# Designing a minibinder for the antiterminator Rof

A protein surface that mixes charged, polar and greasy groups poses an awkward problem. A binder must strip water from it, yet offer partners to the polar groups that lose that water. Our target, the transcriptional antiterminator Rof from Alkalimonas, presents such a site, built from an acid-rich helix, strands and loops.

Target sequence: MIIDCDQHDWVEIFCLRRQLLLLNLLDGTALTVRATDTRNTVEQEYLLCETASGERAIPMLAIASIQPLHDCGQTDGEAIQLKLQEAPK

Starting 69-residue minibinder: SNQEKMERVINIYNRLRSIAKQITQEMLDIFEEAGLLSEETEDFILSIRRKTIRSLRMKKFKLLAELNQ

Co-folded model of the target and the binder:
């Protein structure tokens, strides 16, 4: 299973815009990050971001939802739920 | 080995994606500086990038699936 193309498109746009995001992870953790890039390994797709404690790589499959934020911290539109689709064969 | 080939596919994907991002940023900058960056033009530029990334991403997964057999 992989992140659905529509949500992956949003992740790429957030990185292009260096958007401030509130990430809600599947483990219940919430993180405020600045999206910077994506990176792939053979095993996973990662969101690269800046956090208060430095740069991090977060597996996209670990993310439940993304709430985009304005730089002031106010919400910027609706939160995006990361849905899954089957990988191509 | 197939593991080495899969890593090369990933490296190529990462590089092509990075290039596409750079080109898109330059296009947006050029149109903005010229005063030509309407919402419609920005949507068009971003749609081209979206289609490119989708195509590259799907090809990446297909090649990985073939090599993982």
């Amino acid at each position: 299973m992989i992140i659905d193309c529509d949500q992956h498109d949003w992740v790429e746009i957030f990185c292009l815009r260096r958007q401030l995001l509130l990430l809600n992870l599947l483990d219940g953790t919430a993180l405020t990050v600045r999206a910077t890039d994506t990176r792939n390994t053979v095993e996973q797709e990662y969101l690269l971001c800046e956090t208060a404690s430095g740069e991090r790589a977060i597996p996209m499959l670990a993310i439940a939802s993304i709430q985009p934020l304005h730089d002031c911290g106010q919400t910027d539109g609706e939160a995006i739920q990361l849905k899954l689709q089957e990988a191509p064969k | 080995s197939n593991q080495e080939k899969m890593e090369r596919v990933i490296n190529i994907y990462n590089r092509l994606r990075s290039i596409a991002k750079q080109i898109t940023q330059e296009m947006l900058d050029i149109f903005e500086e010229a005063g030509l960056l309407s919402e419609e033009t920005e949507d068009f530029i971003l749609s081209i990038r979206r289609k490119t990334i989708r195509s590259l991403r799907m090809k990446k997964f297909k090649l990985l699936a073939e090599l993982n057999q």

Every structure here is computed, and every verdict on binding is a prediction from those models rather than a measurement.

The binder meets the site with two helices. Helix 1 runs along the target's T36 to V42, while helix 2 crosses its D6, D9 and E12 and reaches its E45 and P88. Swaps always refer to the binder, and each design is built from and compared with the baseline, the best design so far.

## Design 1

So, the variant with E to K at position 42 and I to K at position 53 versus the baseline: they are predicted to bind about the same.

Both sites are on helix 2. Reversing the charge at 42 removes a salt bridge with the target's R17. K53 still lies against the target's E12, as isoleucine did, and adds a hydrogen bond to its H8 and a salt bridge with its D9. Gain and loss may cancel, and neither swap is kept.

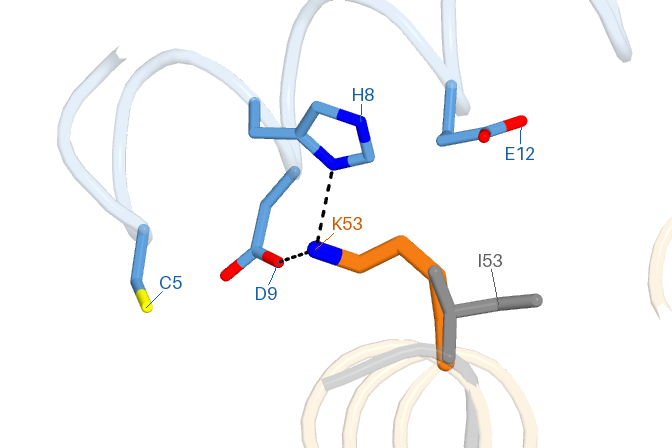
I to K at position 53 near target C5, H8, D9 and E12, with the old side chain gray, the new one orange and target residues blue. Dashes in these pictures mark polar contacts in a single prediction; some don't hold up in repeat predictions, and the text doesn't count them.

## Design 2

Q to V at position 3, R to K at position 17 and F to V at position 61: a far worse binder, by prediction.

In helix 1, the binder's R17 pairs with target E12 and D37 and hydrogen bonds to both side chain and backbone of target T38. Lysine, lacking arginine's broad head, keeps only the E12 bridge and the T38 side-chain bond. V61 no longer reaches target E45, and the binder's N14 lets go of target N40. Position 3 had little contact to lose, so the other swaps are likelier culprits.

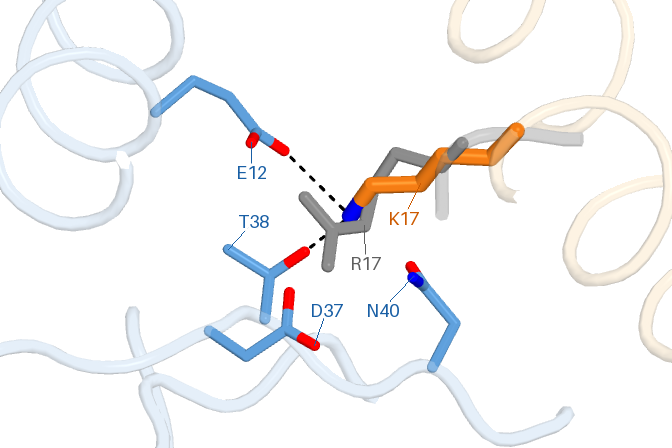
R to K at position 17, with target E12, D37, T38 and N40.

## Design 3

What is modeled in this case is I to V at position 10 with R to H at position 17, and it appears to enhance binding.

V10 covers the same target residues as isoleucine, N40, T41 and V42. H17 gives up arginine's salt bridges but hydrogen bonds to target E12 and T38. The binder's E7 now meets target V42, and its N14 meets target R39. Smaller side chains may let helix 1 settle more comfortably, though we cannot divide the credit. Both swaps enter the baseline.

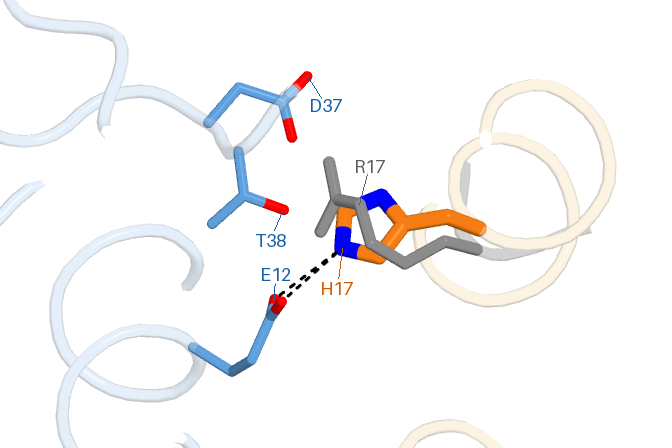
R to H at position 17, with target E12, D37 and T38.

## Design 4

Were the binder to take on Q to R at position 3, N to D at position 14 and R to P at position 54, the predicted result would be a large loss of binding.

N14 hydrogen bonds to the backbone of target N40, whereas aspartate only grazes that residue. P54 abandons arginine's salt bridges with target D6 and D9, and proline, with no backbone NH, may also distort helix 2. R3 finds no stable partner. The baseline stands.

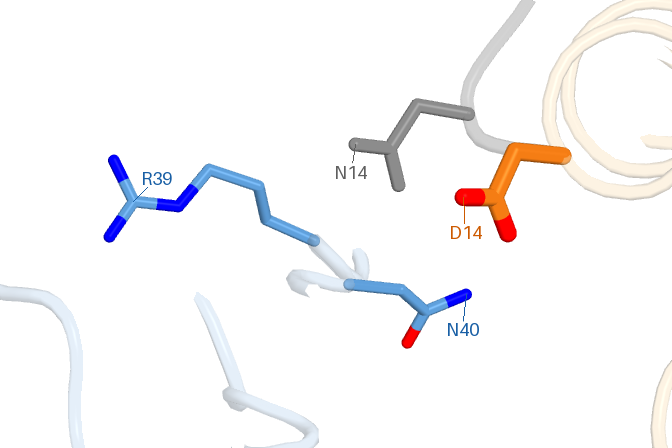
N to D at position 14, with target R39 and N40.

## Design 5

If we introduce R to S at position 49 and I to V at position 53, what we expect to see is essentially steady binding.

Serine drops the salt bridge from binder R49 to target E12, while V53 preserves the packing against that glutamate. The binder's K21 and T24 pick up contact with target L16. The bridge seems dispensable, or else this packing compensates. Neither swap is retained.

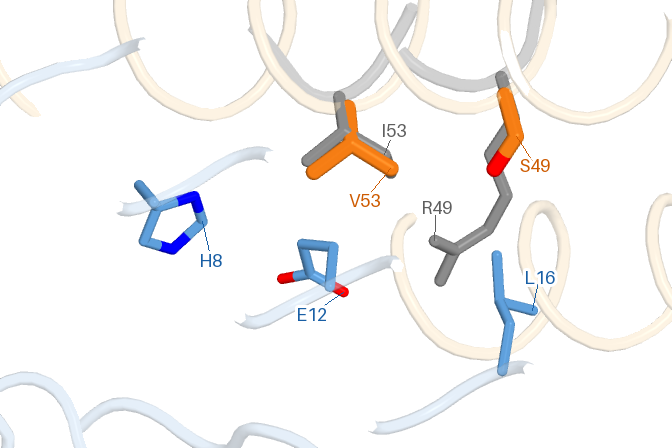
I to V at position 53 and R to S at position 49, with target H8, E12 and L16.

## Design 6

Introduce Y to L at position 13 and K to M at position 60, and what you get is a predicted decline in binding.

Y13 rests on target N40, but leucine makes no lasting contact. M60 touches N40 instead, at the price of lysine's salt bridge with target E45. The binder's H17 also loses its bond to target T38. Either swap could be responsible, and both are dropped.

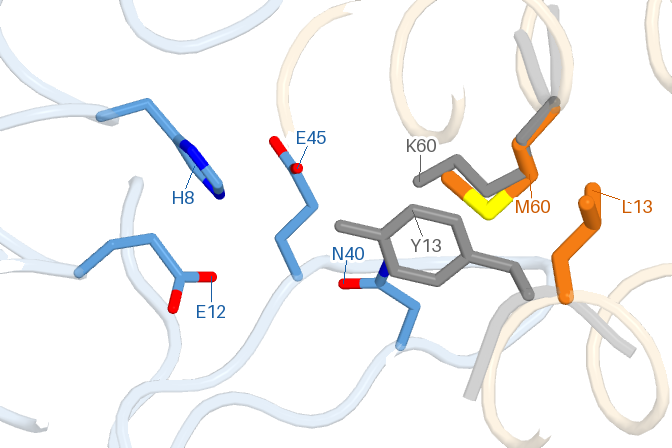
K to M at position 60 and Y to L at position 13, with target H8, E12, N40 and E45.

## Design 7

So, K to M at position 60 with F to Y at position 61, set against the baseline: the two are expected to bind about equally.

M60 again trades target E45 for N40. Y61 keeps phenylalanine's packing on target I2, E45 and P88, and its hydroxyl offers E45 a hydrogen bond. Either that bond replaces the lost bridge, or the leucine at 13 was the main trouble in design 6. The baseline is unchanged.

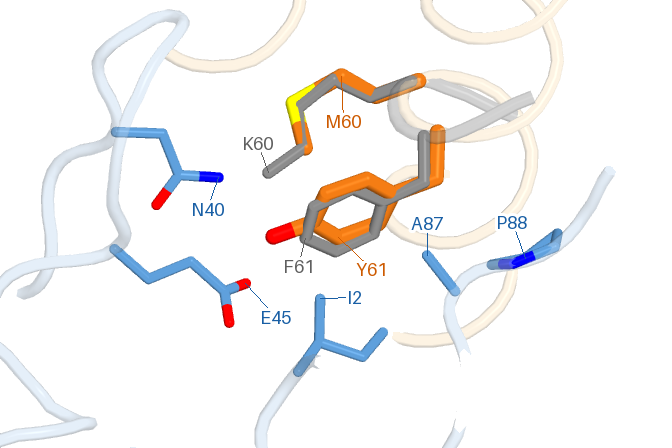
F to Y at position 61 and K to M at position 60, with target I2, N40, E45, A87 and P88.

## Design 8

L to E at position 46, F to Y at position 61 and L to A at position 63: a worse binder in the model.

The contacts do not explain this well. E46 gains a salt bridge with target R17 and packs against target L16, and Y61 again bonds to target E45, although binder K21 loses its bond to the target's T36 backbone. Position 63 has no steady target contact, so shrinking it might disturb the binder's own packing. Nothing is kept.

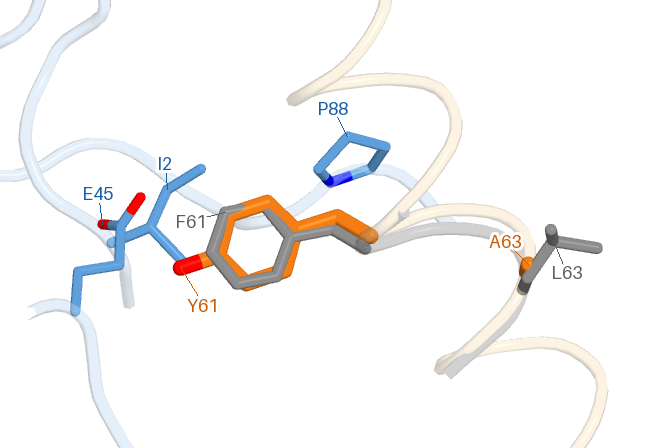
F to Y at position 61 and L to A at position 63, with target I2, E45 and P88.

## Design 9

Here we model R to L at position 57 and K to M at position 62, and the pair appears to impair binding severely.

The binder's R57 lies against target H8, hydrogen bonds to the target's I3 backbone and pairs with its E45. Leucine preserves only the H8 contact. Since M62 actually packs more closely on target P88, the loss of arginine's polar links is the likelier cause. Both swaps are discarded.

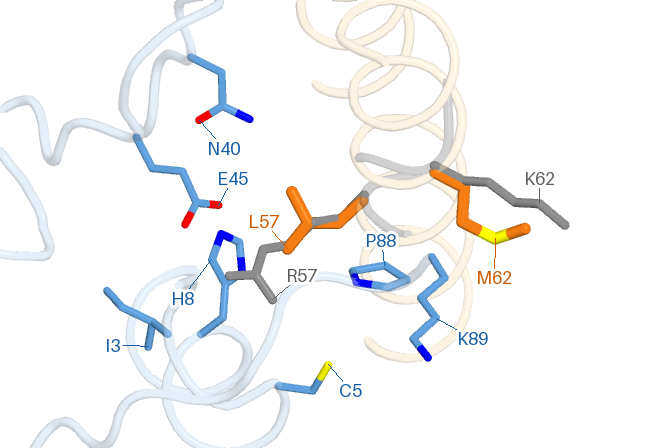
R to L at position 57 and K to M at position 62, with target I3, C5, H8, N40, E45, P88 and K89.

## Design 10

Were the binder to carry Q to N at position 25, M to R at position 58 and F to S at position 61, the result would be a predicted loss of binding.

Each swap gives up packing. The shorter N25 pulls back from target L16, R58 leaves target C5 and only brushes P88, and S61 keeps target P88 but loses I2 and E45. Uncovering these largely nonpolar surfaces probably accounts for the decline, so the baseline stays.

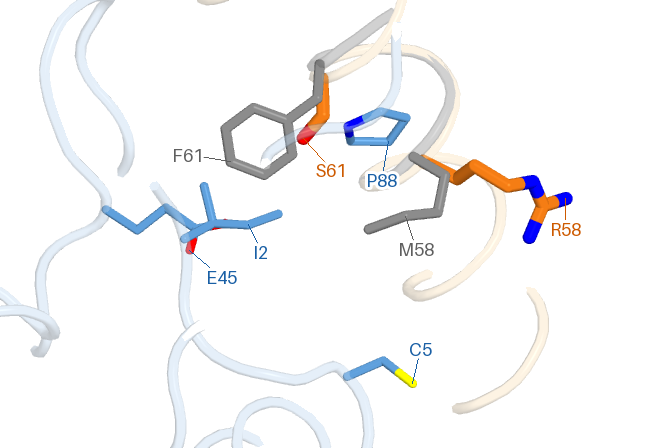
F to S at position 61 and M to R at position 58, with target I2, C5, E45 and P88.

## Design 11

If we introduce Y to K at position 13, N to E at position 14 and M to V at position 58, we see little change in predicted binding.

K13 hydrogen bonds to target N40, engaging it where leucine did not. E14 keeps the contacts with target R39 and N40, including the backbone bond that aspartate lost, so negative charge is evidently tolerable here. V58 holds target P88 but not C5. None of these is adopted.

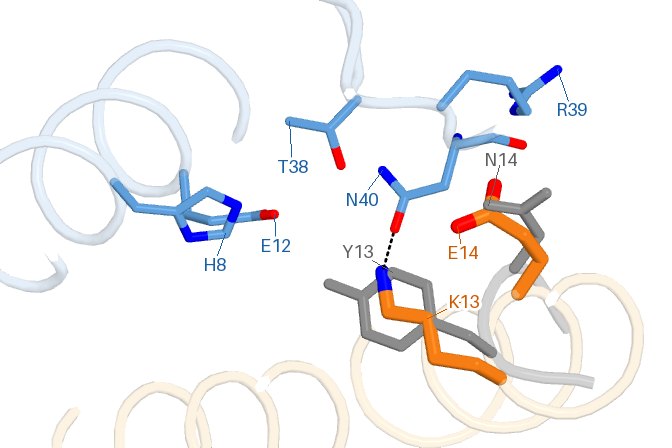
N to E at position 14 and Y to K at position 13, with target H8, E12, T38, R39 and N40.

## Design 12

Introduce V to Q at position 10 and H to K at position 17, and you get a steep decline in predicted binding.

Q10 touches the same target loop as valine, and K17 forms a salt bridge with target E12 while bonding to T38. Yet binder N14 stops packing on target R39 and N40. As in design 2, lysine at 17 accompanies a loosened N14, suggesting that fit matters more than charge, though the longer Q10 may contribute. The baseline holds.

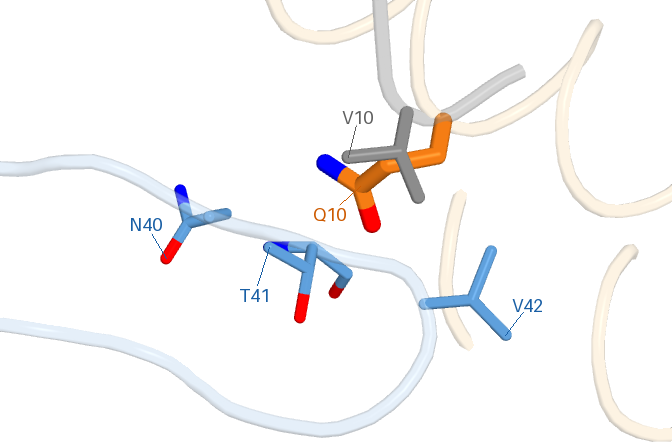
V to Q at position 10, with target N40, T41 and V42.

## Design 13

So, the variant with E to K at position 7 and V to L at position 10 versus the baseline: the variant is predicted to bind more weakly.

K7 loses glutamate's contact with target V42. L10 still covers target N40 to V42, but binder N14 again comes away from target R39 and N40. Isoleucine and valine, both branched near the backbone, may seat this helix better than leucine or glutamine. Neither swap is carried forward.

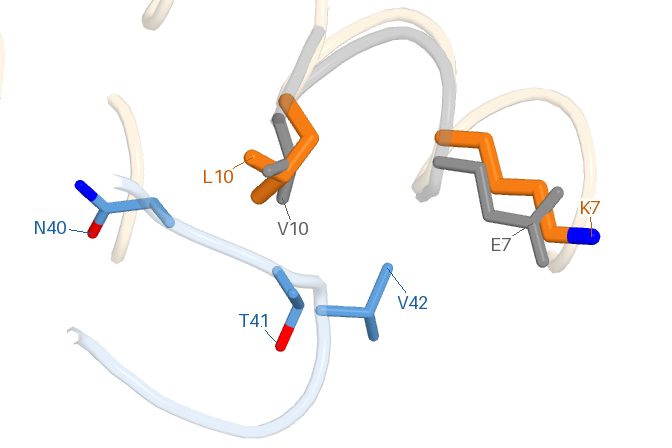
V to L at position 10 and E to K at position 7, with target N40, T41 and V42.

## Design 14

M to K at position 6, L to E at position 46 and R to F at position 49: a better binder, according to the prediction.

K6 touches target V42 just as methionine did. E46 replaces a marginal leucine contact with packing on target I13 and L16 and a salt bridge to target R17. F49 exchanges the bridge to target E12 for packing across E12 and L16, and binder K21, T24 and L28 also close around L16. Burying that leucine plausibly drives the gain, but E46 also appeared in the weaker design 8, so credit belongs to the combination. This becomes the baseline.

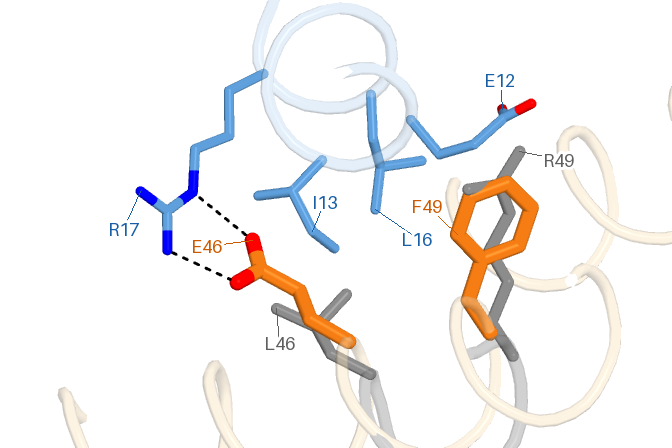
L to E at position 46 and R to F at position 49, with target E12, I13, L16 and R17.

## Design 15

What is modeled now is K to N at position 21, L to I at position 28 and R to L at position 50, and it appears to leave binding about unaffected.

N21 loses lysine's links to target T36 and D37, and I28 withdraws from target L16. L50 gives up a salt bridge with target D9 but adds packing on I13, while binder D43 finds target R17. These gains may offset the losses. The swaps are not kept.

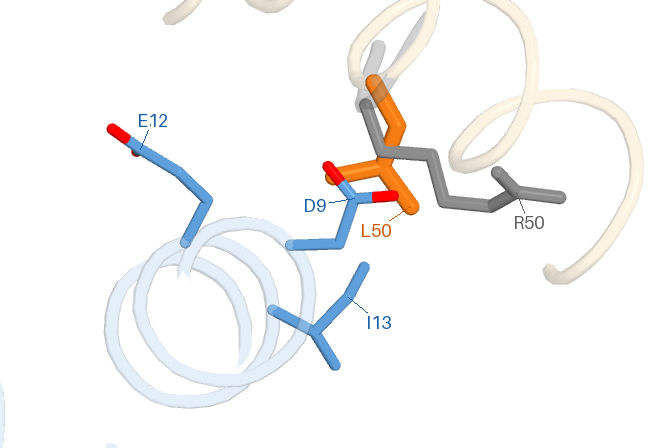
R to L at position 50, with target D9, E12 and I13.

## Design 16

Were the binder to take on K to P at position 6, N to Q at position 14 and K to M at position 21, we would expect no real change in binding.

P6 still meets target V42, and proline is often easier to accommodate near a helix's start. Q14 retains the bond to the target's N40 backbone and adds one to that of T38. M21 trades polar links for packing on target C15 and L16, again suggesting that 21 needs no charge. The baseline remains.

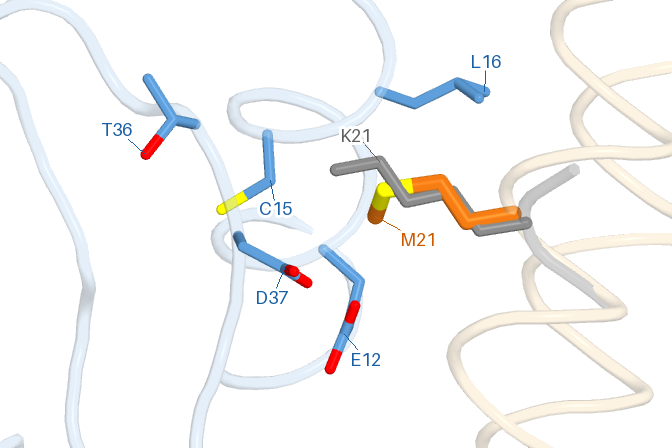
K to M at position 21, with target E12, C15, L16, T36 and D37.

## Design 17

If we introduce I to V at position 53 and F to Y at position 61, what the model shows is roughly steady binding.

V53 packs on target E12 as before, and Y61 adds its hydrogen bond to target E45. Binder R57 exchanges its bond to the target's I3 backbone for links to H8 and D9. The extra hydroxyl brings no evident benefit, perhaps because water serves E45 equally well. Neither swap is adopted.

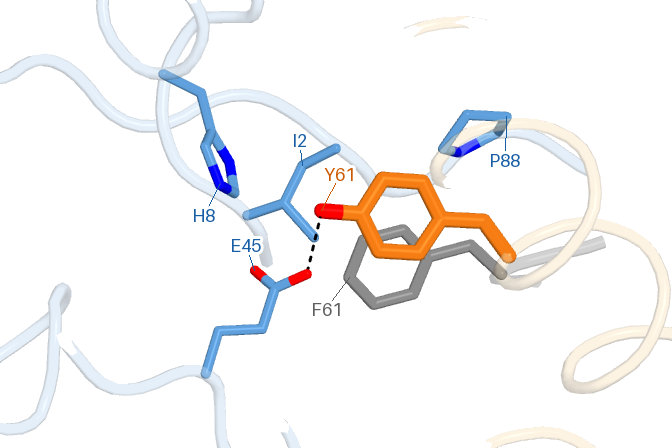
F to Y at position 61, with target I2, H8, E45 and P88.

## Design 18

Introduce R to K at position 57, K to F at position 60 and L to F at position 64, and what you get is a sharp predicted decline in binding.

K57 keeps target H8 and E45 but loses the I3 backbone bond. F60 forfeits its bridge to target E45, and although F64 reaches target V42, binder M58 and F61 slip off target C5 and E45. Arginine's branched head may be needed at 57, or the new rings may crowd the helix. All three swaps are dropped.

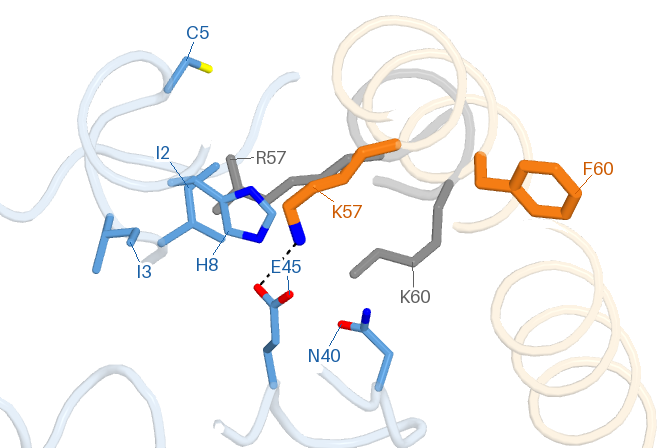
R to K at position 57 and K to F at position 60, with target I2, I3, C5, H8, N40 and E45.

## The final design

The best predicted binder is design 14, which has a confidently modeled interface and differs from the start by K6, V10, H17, E46 and F49.

Final sequence: SNQEKKERVVNIYNRLHSIAKQITQEMLDIFEEAGLLSEETEDFIESIFRKTIRSLRMKKFKLLAELNQ

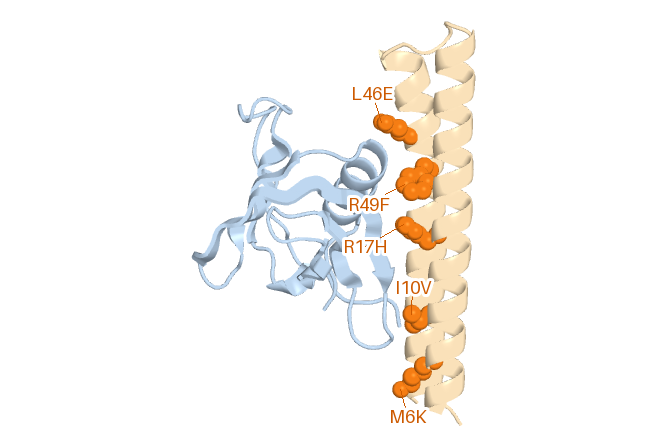
The final complex, with the target pale blue, the binder pale orange and side chains that differ from the start as orange spheres.

## What this target wants

Because swaps came in groups, preferences at single positions are inferences. On binder helix 1, the predictions favor compact valine at 10 against target N40 to V42, and histidine at 17 between target E12 and T38. Position 13 seems to need a side chain that engages target N40, such as tyrosine or lysine. Position 14 should reach the N40 backbone, as asparagine, glutamine and glutamate do.

On helix 2, they favor glutamate at 46 beside target R17, together with phenylalanine at 49 over target L16. Arginine at 54 serves target D6 and D9, arginine at 57 serves the target's I3 backbone and E45, and an aromatic ring at 61 spans target I2 and P88. Binder positions 6, 21, 50 and 53 look more forgiving.

The predictions argue against lysine at 17, leucine or glutamine at 10, aspartate at 14, proline at 54, replacing arginine at 57 and shrinking the ring at 61. Despite the site's many acids, they reward close fit and covered nonpolar surface more consistently than added salt bridges.